The target is a DUF5680 domain-containing protein from Thermoplasmatales: MDDNKLTKFLTSAKLNGYSSGNAYYKGKIAGTMEFSFKDGKLKYADIYSGTVSFIGQETVFENNIPQWGMVYYGAILDDSYDSKEVYDFLRSALRTMPESLPLRGNDVFSNNKFTYKNASEGDIGHFMGYEEIEEADNVIYEMHYSGGYII

The starting binder is a nanobody (VHH) of 124 residues: EVQLVESGGGVVQPGGSLRLSCAASGFTLSDYVNYWYRQAAGIERELIASIAILGITYYVDSVKGRFTISRDNSENTMYLQMNSLRAEDTGLYYCAALDGIPGVPPFSPEPDYWGQGTLVTVSS

This is the structural model for those sequences.
Amino acid sequence: MDDNKLTKFLTSAKLNGYSSGNAYYKGKIAGTMEFSFKDGKLKYADIYSGTVSFIGQETVFENNIPQWGMVYYGAILDDSYDSKEVYDFLRSALRTMPESLPLRGNDVFSNNKFTYKNASEGDIGHFMGYEEIEEADNVIYEMHYSGGYII
Amino acid sequence: EVQLVESGGGVVQPGGSLRLSCAASGFTLSDYVNYWYRQAAGIERELIASIAILGITYYVDSVKGRFTISRDNSENTMYLQMNSLRAEDTGLYYCAALDGIPGVPPFSPEPDYWGQGTLVTVSS
Repeated sequence: MDDNKLTKFLTSAKLNGYSSGNAYYKGKIAGTMEFSFKDGKLKYADIYSGTVSFIGQETVFENNIPQWGMVYYGAILDDSYDSKEVYDFLRSALRTMPESLPLRGNDVFSNNKFTYKNASEGDIGHFMGYEEIEEADNVIYEMHYSGGYII
Repeated sequence: EVQLVESGGGVVQPGGSLRLSCAASGFTLSDYVNYWYRQAAGIERELIASIAILGITYYVDSVKGRFTISRDNSENTMYLQMNSLRAEDTGLYYCAALDGIPGVPPFSPEPDYWGQGTLVTVSS
């Protein structure tokens, strides 16, 4: 699996996954939700649990052999905010996902109320990163993520 | 103001064709996953076709090969070309849009925006 093949497939999985009309479904592990997308020999899977705080992992398989993965933990930090409003903004930020590094959103994205920020160290094959949402310099949401190739 | 407005419904004989339109205002349709649903009398609304942000399409088996979903980004409009229509295709047809990038909880399968529906009647 080379970086270009991986980034192209990840972008396709994240932007085409709902084309099958399917949402996340109940996972084999109790309390989890799963989403998957297949294209030929490649499969993307995302498994998570939680809502206001959540934990999960993404995995890319080739011929049913895991090749790449990312783990994540995120939470809304301020319960005075409506979680739907925060997560709707997060979705808008994630649509700015760069094709060269299709993990989360771009470095910065804002609307009239919120600012999304995302920073990572490393590359697609070995990385760690952090994203947050702020209102007026108050951090109201954060997520930590890490991953890379699986040998 | 966000709106989805369907048009193009009507009465048609079996074997006939119709083209439905779904015009969006207040947002860019191609930034969303777009859907066509239908609802026959006494039955739950069912997904029949979708087109993803990057343009990959999906069809349920009962319409595959007969229906074609497409999108014209310059007109901010989605279409459903329905050919070889059958009596069981009769129903209200709704367009819908979902801001459905994965990786954000709570994940919901319900679209964010819905049209009002346009009636298709297939009868001899």

Residues are numbered sequentially along each chain, not by an antibody scheme. The site spans two helical stretches of the target and neighboring strands and loops. The binder's CDR2 lies against target Leu15, Asn16 and Ser19, while CDR3 reaches from target Tyr18 and Tyr24 across to Tyr87, Arg91 and Arg95. All structures here are predicted, and every judgment of binding is computed from them rather than measured.

Step 1 makes two CDR3 edits to the starting design, P102A and P106L, and predicted affinity is essentially unchanged. Binder Ala102 loses proline's contacts with target Tyr18 and Tyr24 but gains a backbone hydrogen bond with Lys14. Binder Leu106 leaves target Tyr87 for Tyr18 and Tyr24, and its backbone bonds to Tyr48. The exchanges appear to balance, and the starting design remains the current lead.

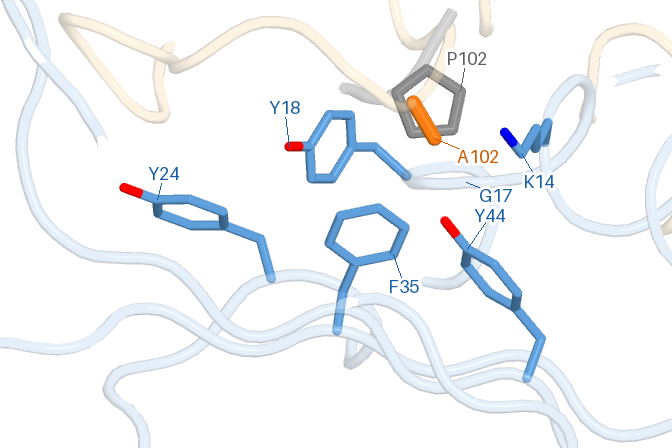
P102A is shown with the old side chain in gray, the new one in orange, and target residues including Lys14, Tyr18 and Phe35 in blue. Only one of the repeated predictions is pictured each time, with dashes for its possible hydrogen bonds; the description keeps to bonds found in a majority of the models.

Step 2 pairs D99I with G103P, and the variant underperforms in silico. In the current lead, Asp99 forms a salt bridge with target Arg95, and the Gly103 backbone bonds to target Tyr24 and Arg104. Isoleucine removes the charge, while proline restricts the backbone and lacks an amide hydrogen. Either could be responsible, and the variant cannot be placed reliably on the target.

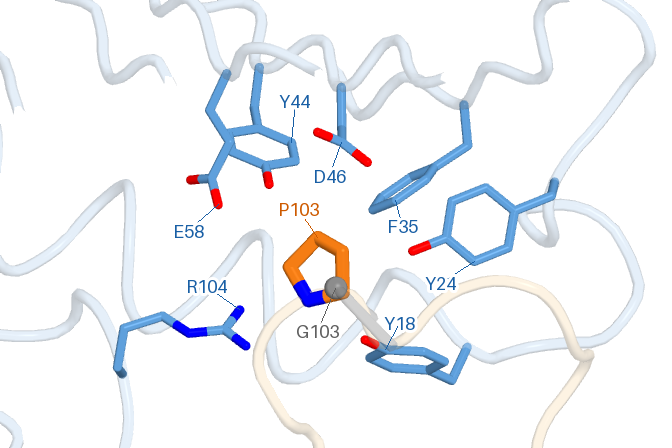
G103P is shown with target Tyr24, Asp46 and Arg104.

Step 3 tries P102A alone, which performs on a par with the current lead in silico. Alanine again touches target Lys14 and Phe35 and trades the tyrosine contacts for a backbone hydrogen bond. The proline ring thus seems dispensable, but the edit is not kept.

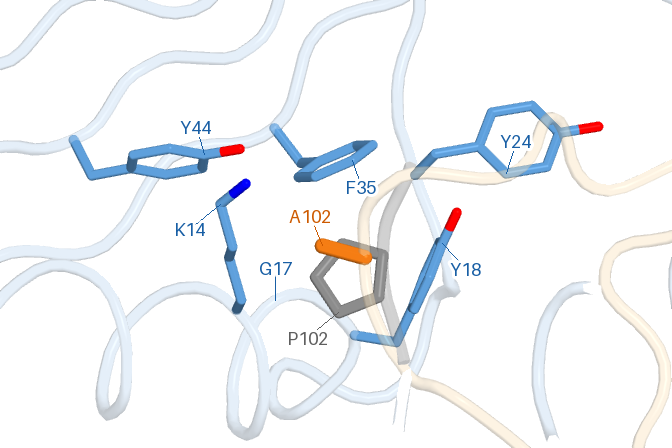
P102A appears beside target Lys14, Tyr18, Tyr24 and Phe35.

With G103W in step 4, predicted affinity decreases. No dependable binding arrangement emerges for this variant. Glycine probably lets the loop bring its backbone close to target Tyr24 and Arg104, in a space or conformation that a bulky indole cannot share.

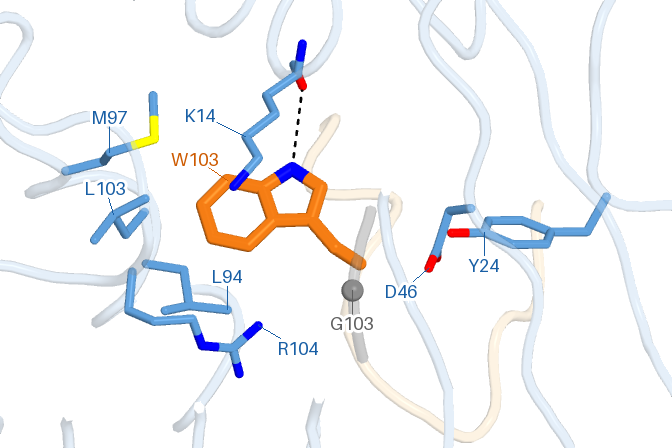
G103W is drawn with target Tyr24, Leu94 and Arg104.

Step 5 combines L54Y in CDR2 with V104D in CDR3, and the result is expected to be a weaker binder. Binder Leu54 originally rests on target Thr11 and Leu15, and binder Val104 among target Tyr87, Leu90, Arg91 and Leu94. Burying a carboxylate in that largely nonpolar patch is plausibly costly, but the variant's placement is uncertain and the larger tyrosine may also contribute.

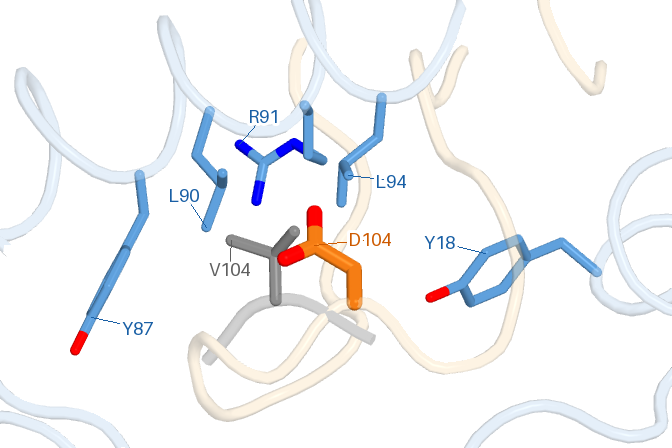
V104D is shown among target Tyr87, Leu90, Arg91 and Leu94.

Step 6 introduces I56L in CDR2, and predicted affinity increases. Isoleucine touches target Asn16, whereas leucine touches both Asn16 and Phe37. Moving the branch one carbon outward apparently lets an equally sized side chain reach the aromatic ring. The I56L variant becomes the current lead.

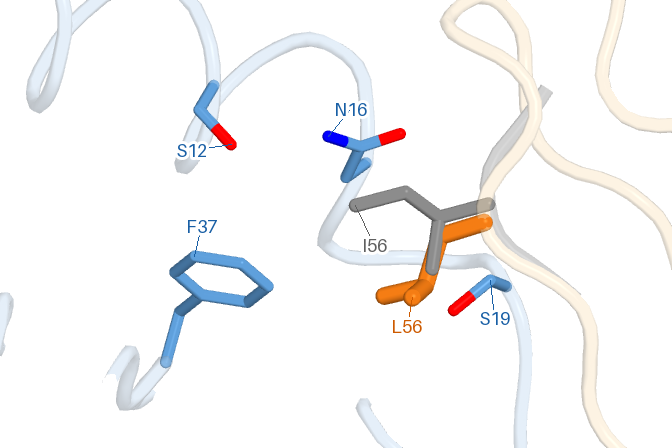
I56L appears with target Asn16 and Phe37.

P105M, the CDR3 edit of step 7, underperforms in silico. In the current lead, Pro105 nestles against target Tyr48, Thr51, Phe54 and Tyr87, whereas methionine only grazes Tyr48 and Arg91. A compact, rigid ring seems to suit this aromatic surface better than a flexible chain, so proline stays.

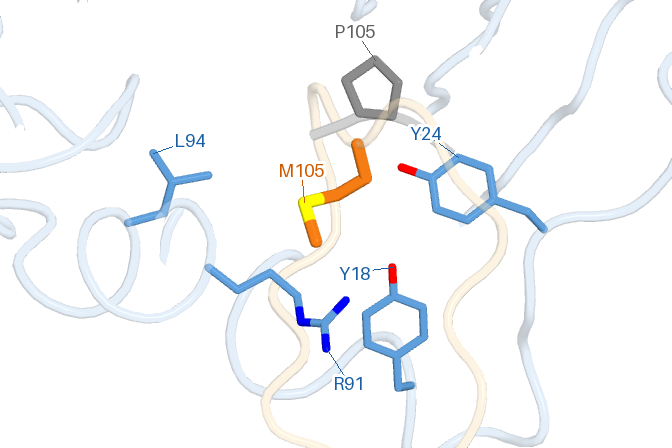
P105M is shown near target Tyr18, Tyr24 and Arg91, with the old binder laid onto the new pose.

Step 8 makes Y35V in CDR1 and P102Y in CDR3, giving what is expected to be a far weaker binder. Valine cannot supply the hydrogen bond from binder Tyr35 to the backbone of target Tyr18. Tyrosine at binder position 102 may also crowd target Lys14, Tyr18 and Phe35, where proline fits. With no trustworthy model of the complex, both explanations remain tentative.

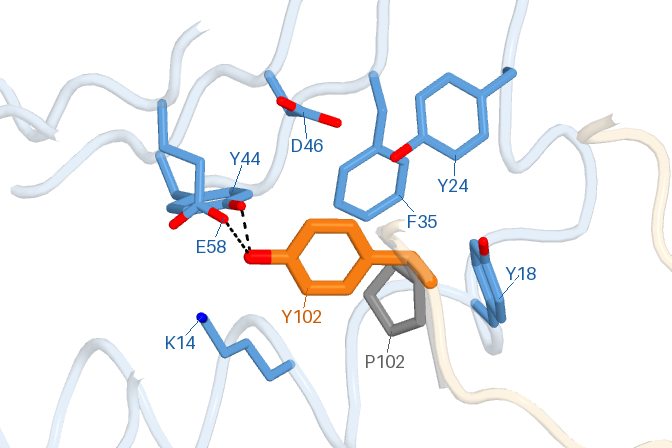
P102Y is drawn with target Lys14, Tyr18, Tyr24 and Phe35.

In step 9, P102W and P106E together decrease predicted affinity. Tryptophan keeps target Lys14 but exchanges Tyr18 and Phe35 for Tyr24 and Glu58. Binder Glu106 forms a salt bridge with target Arg91, yet also approaches the like charge of Asp88. Elsewhere, binder Ile53 loses its packing against target Leu15, and binder Val104 its backbone bond to target Arg91. A new salt bridge evidently need not outweigh the changes that accompany it.

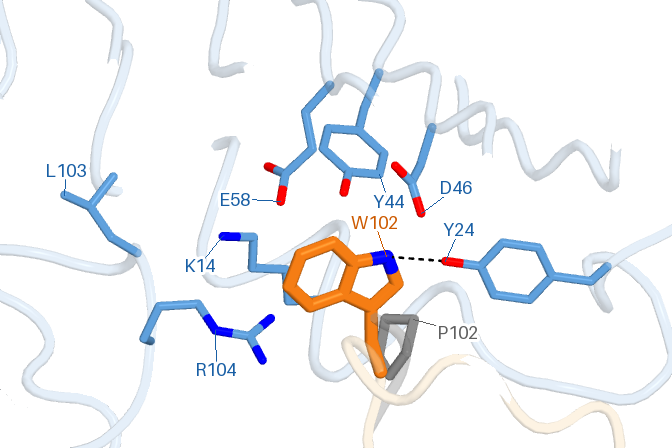
P102W appears beside target Lys14, Tyr24 and Glu58.

Step 10 joins I53F to P106Q, and predicted affinity holds about level. Binder Phe53 retains target Leu15 and reaches Arg95, but lacks isoleucine's backbone bond to Leu15. Binder Gln106 bonds to target Tyr24 and Tyr48 where proline bonded to Arg91, and binder Phe107 shifts from target Tyr24 to Thr51, Ser83 and Tyr87. The rearrangement brings no clear gain, and neither edit is kept.

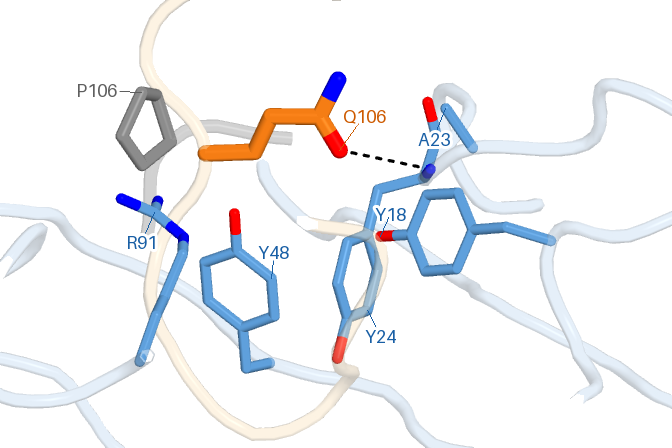
P106Q is shown with target Tyr24, Tyr48 and Arg91.

The variant of step 11 carries Y58N and D99N, and it outperforms the current lead in silico. In CDR2, Asn58 touches target Ser19 as well as the Ser20 that tyrosine contacted. In CDR3, Asn99 stays against target Arg91 and replaces the salt bridge to Arg95 with a hydrogen bond, while binder Pro102 gains contact with target Tyr44. A neutral amide may be cheaper to shield from water than a carboxylate, though either edit could account for the gain. Both are carried forward.

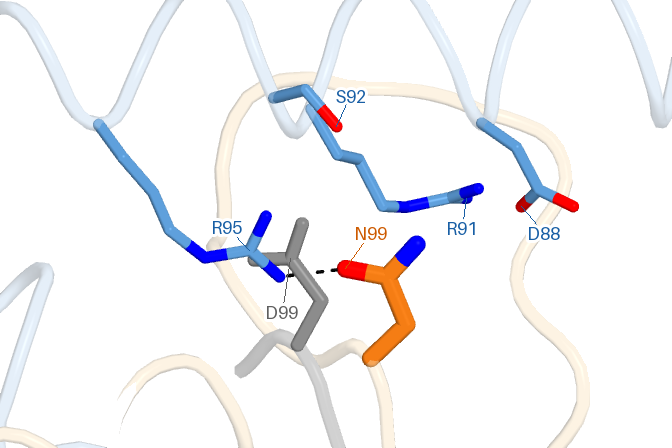
D99N is drawn with target Asp88, Arg91 and Arg95.

Step 12, D31E in CDR1, leaves predicted affinity about the same. Both residues bond to target Arg95 through their backbone, which probably explains why side-chain length matters little. The current lead keeps Asp31.

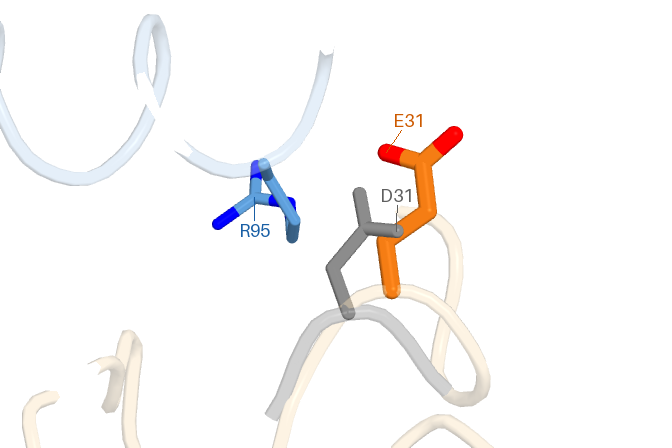
D31E appears beside target Arg95.

Step 13 makes N99Y, and predicted affinity decreases sharply. Tyrosine lies against target Arg91, Ser92 and Arg95 but forfeits the hydrogen bond to Arg95, and binder Pro102 loses target Tyr44. This single edit suggests that a small polar partner for the arginine is worth more here than added surface.

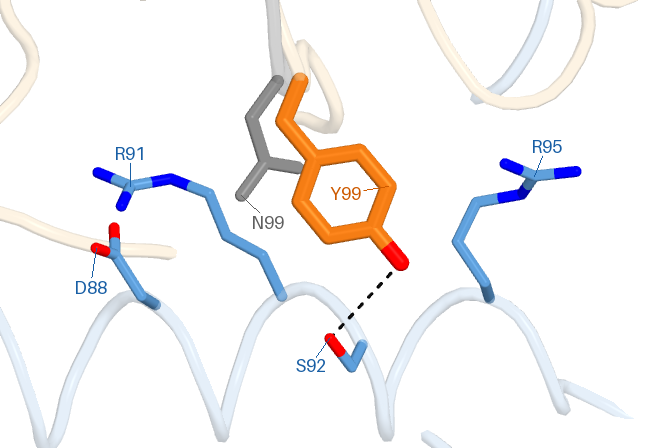
N99Y is shown with target Arg91, Ser92 and Arg95.

Step 14 combines L56F with N99D and underperforms in silico. Binder Phe56 keeps target Asn16 but, despite its size, loses Phe37. Binder Asp99 regains the salt bridge with target Arg95, while binder Pro102 again loses target Tyr44. The result agrees with steps 6 and 11, although the loss cannot be divided between the edits.

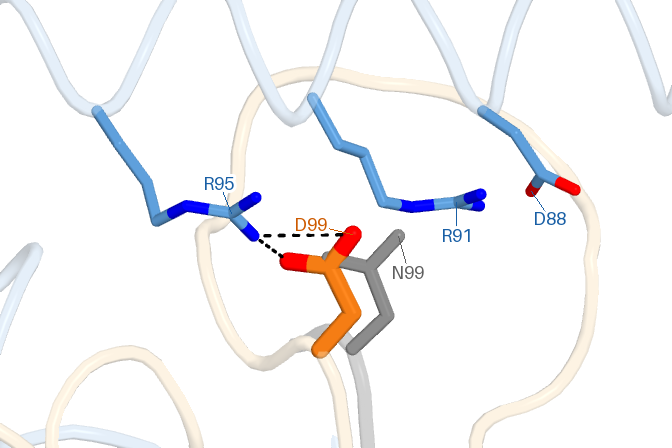
N99D appears with target Asp88, Arg91 and Arg95.

Step 15 introduces L98V and P106R in CDR3, and the variant is expected to be a stronger binder. Valine only brushes target Tyr18, against which leucine packed. Binder Arg106 makes a backbone hydrogen bond to target Tyr48, which proline scarcely reached, but brings a positive charge near target Arg91. These mixed contacts do not readily explain the gain, especially as leucine and glutamine made the same backbone bond earlier. Both edits are kept.

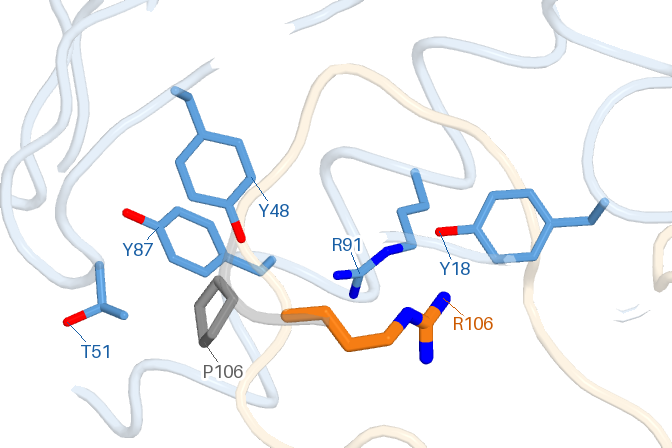
P106R is drawn with target Tyr48, Tyr87 and Arg91.

The best design overall carries I56L, Y58N, L98V, D99N and P106R. Its interface is modelled with confidence, and it is expected to be a far stronger binder than the start.

Its sequence is: EVQLVESGGGVVQPGGSLRLSCAASGFTLSDYVNYWYRQAAGIERELIASIAILGLTNYVDSVKGRFTISRDNSENTMYLQMNSLRAEDTGLYYCAAVNGIPGVPRFSPEPDYWGQGTLVTVSS

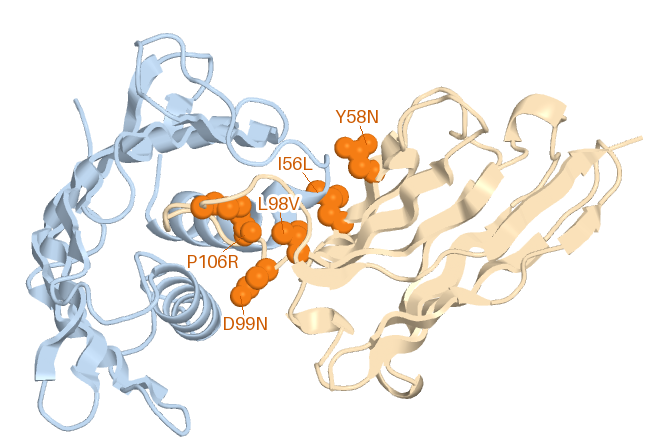
The final complex shows the target in pale blue and the binder in pale orange, with side chains that differ from the start as orange spheres.

For this target, the predictions favor a compact, largely nonpolar CDR3 tip. Binder Ile101 and Val104 lie along the target helix bearing Arg91, binder Gly103 offers its backbone to target Tyr24 and Arg104, and binder Pro105 fills the aromatic patch. Binder position 102 accepts proline or alanine, and position 99 does best with a small, neutral hydrogen-bonding side chain. Position 106 is more permissive, with arginine favored in combination with Val98. Outside CDR3, the favored binder has Leu56 reaching target Phe37, Asn58 beside target Ser20, and Tyr35 bonding to the backbone of target Tyr18.

The predictions argue most directly against tyrosine at binder position 99, tryptophan at 103 and methionine at 105. On the less certain evidence of paired edits, they also discourage aromatic side chains at 56 and 102, proline at 103, acidic ones at 104 and 106, and the loss of Tyr35.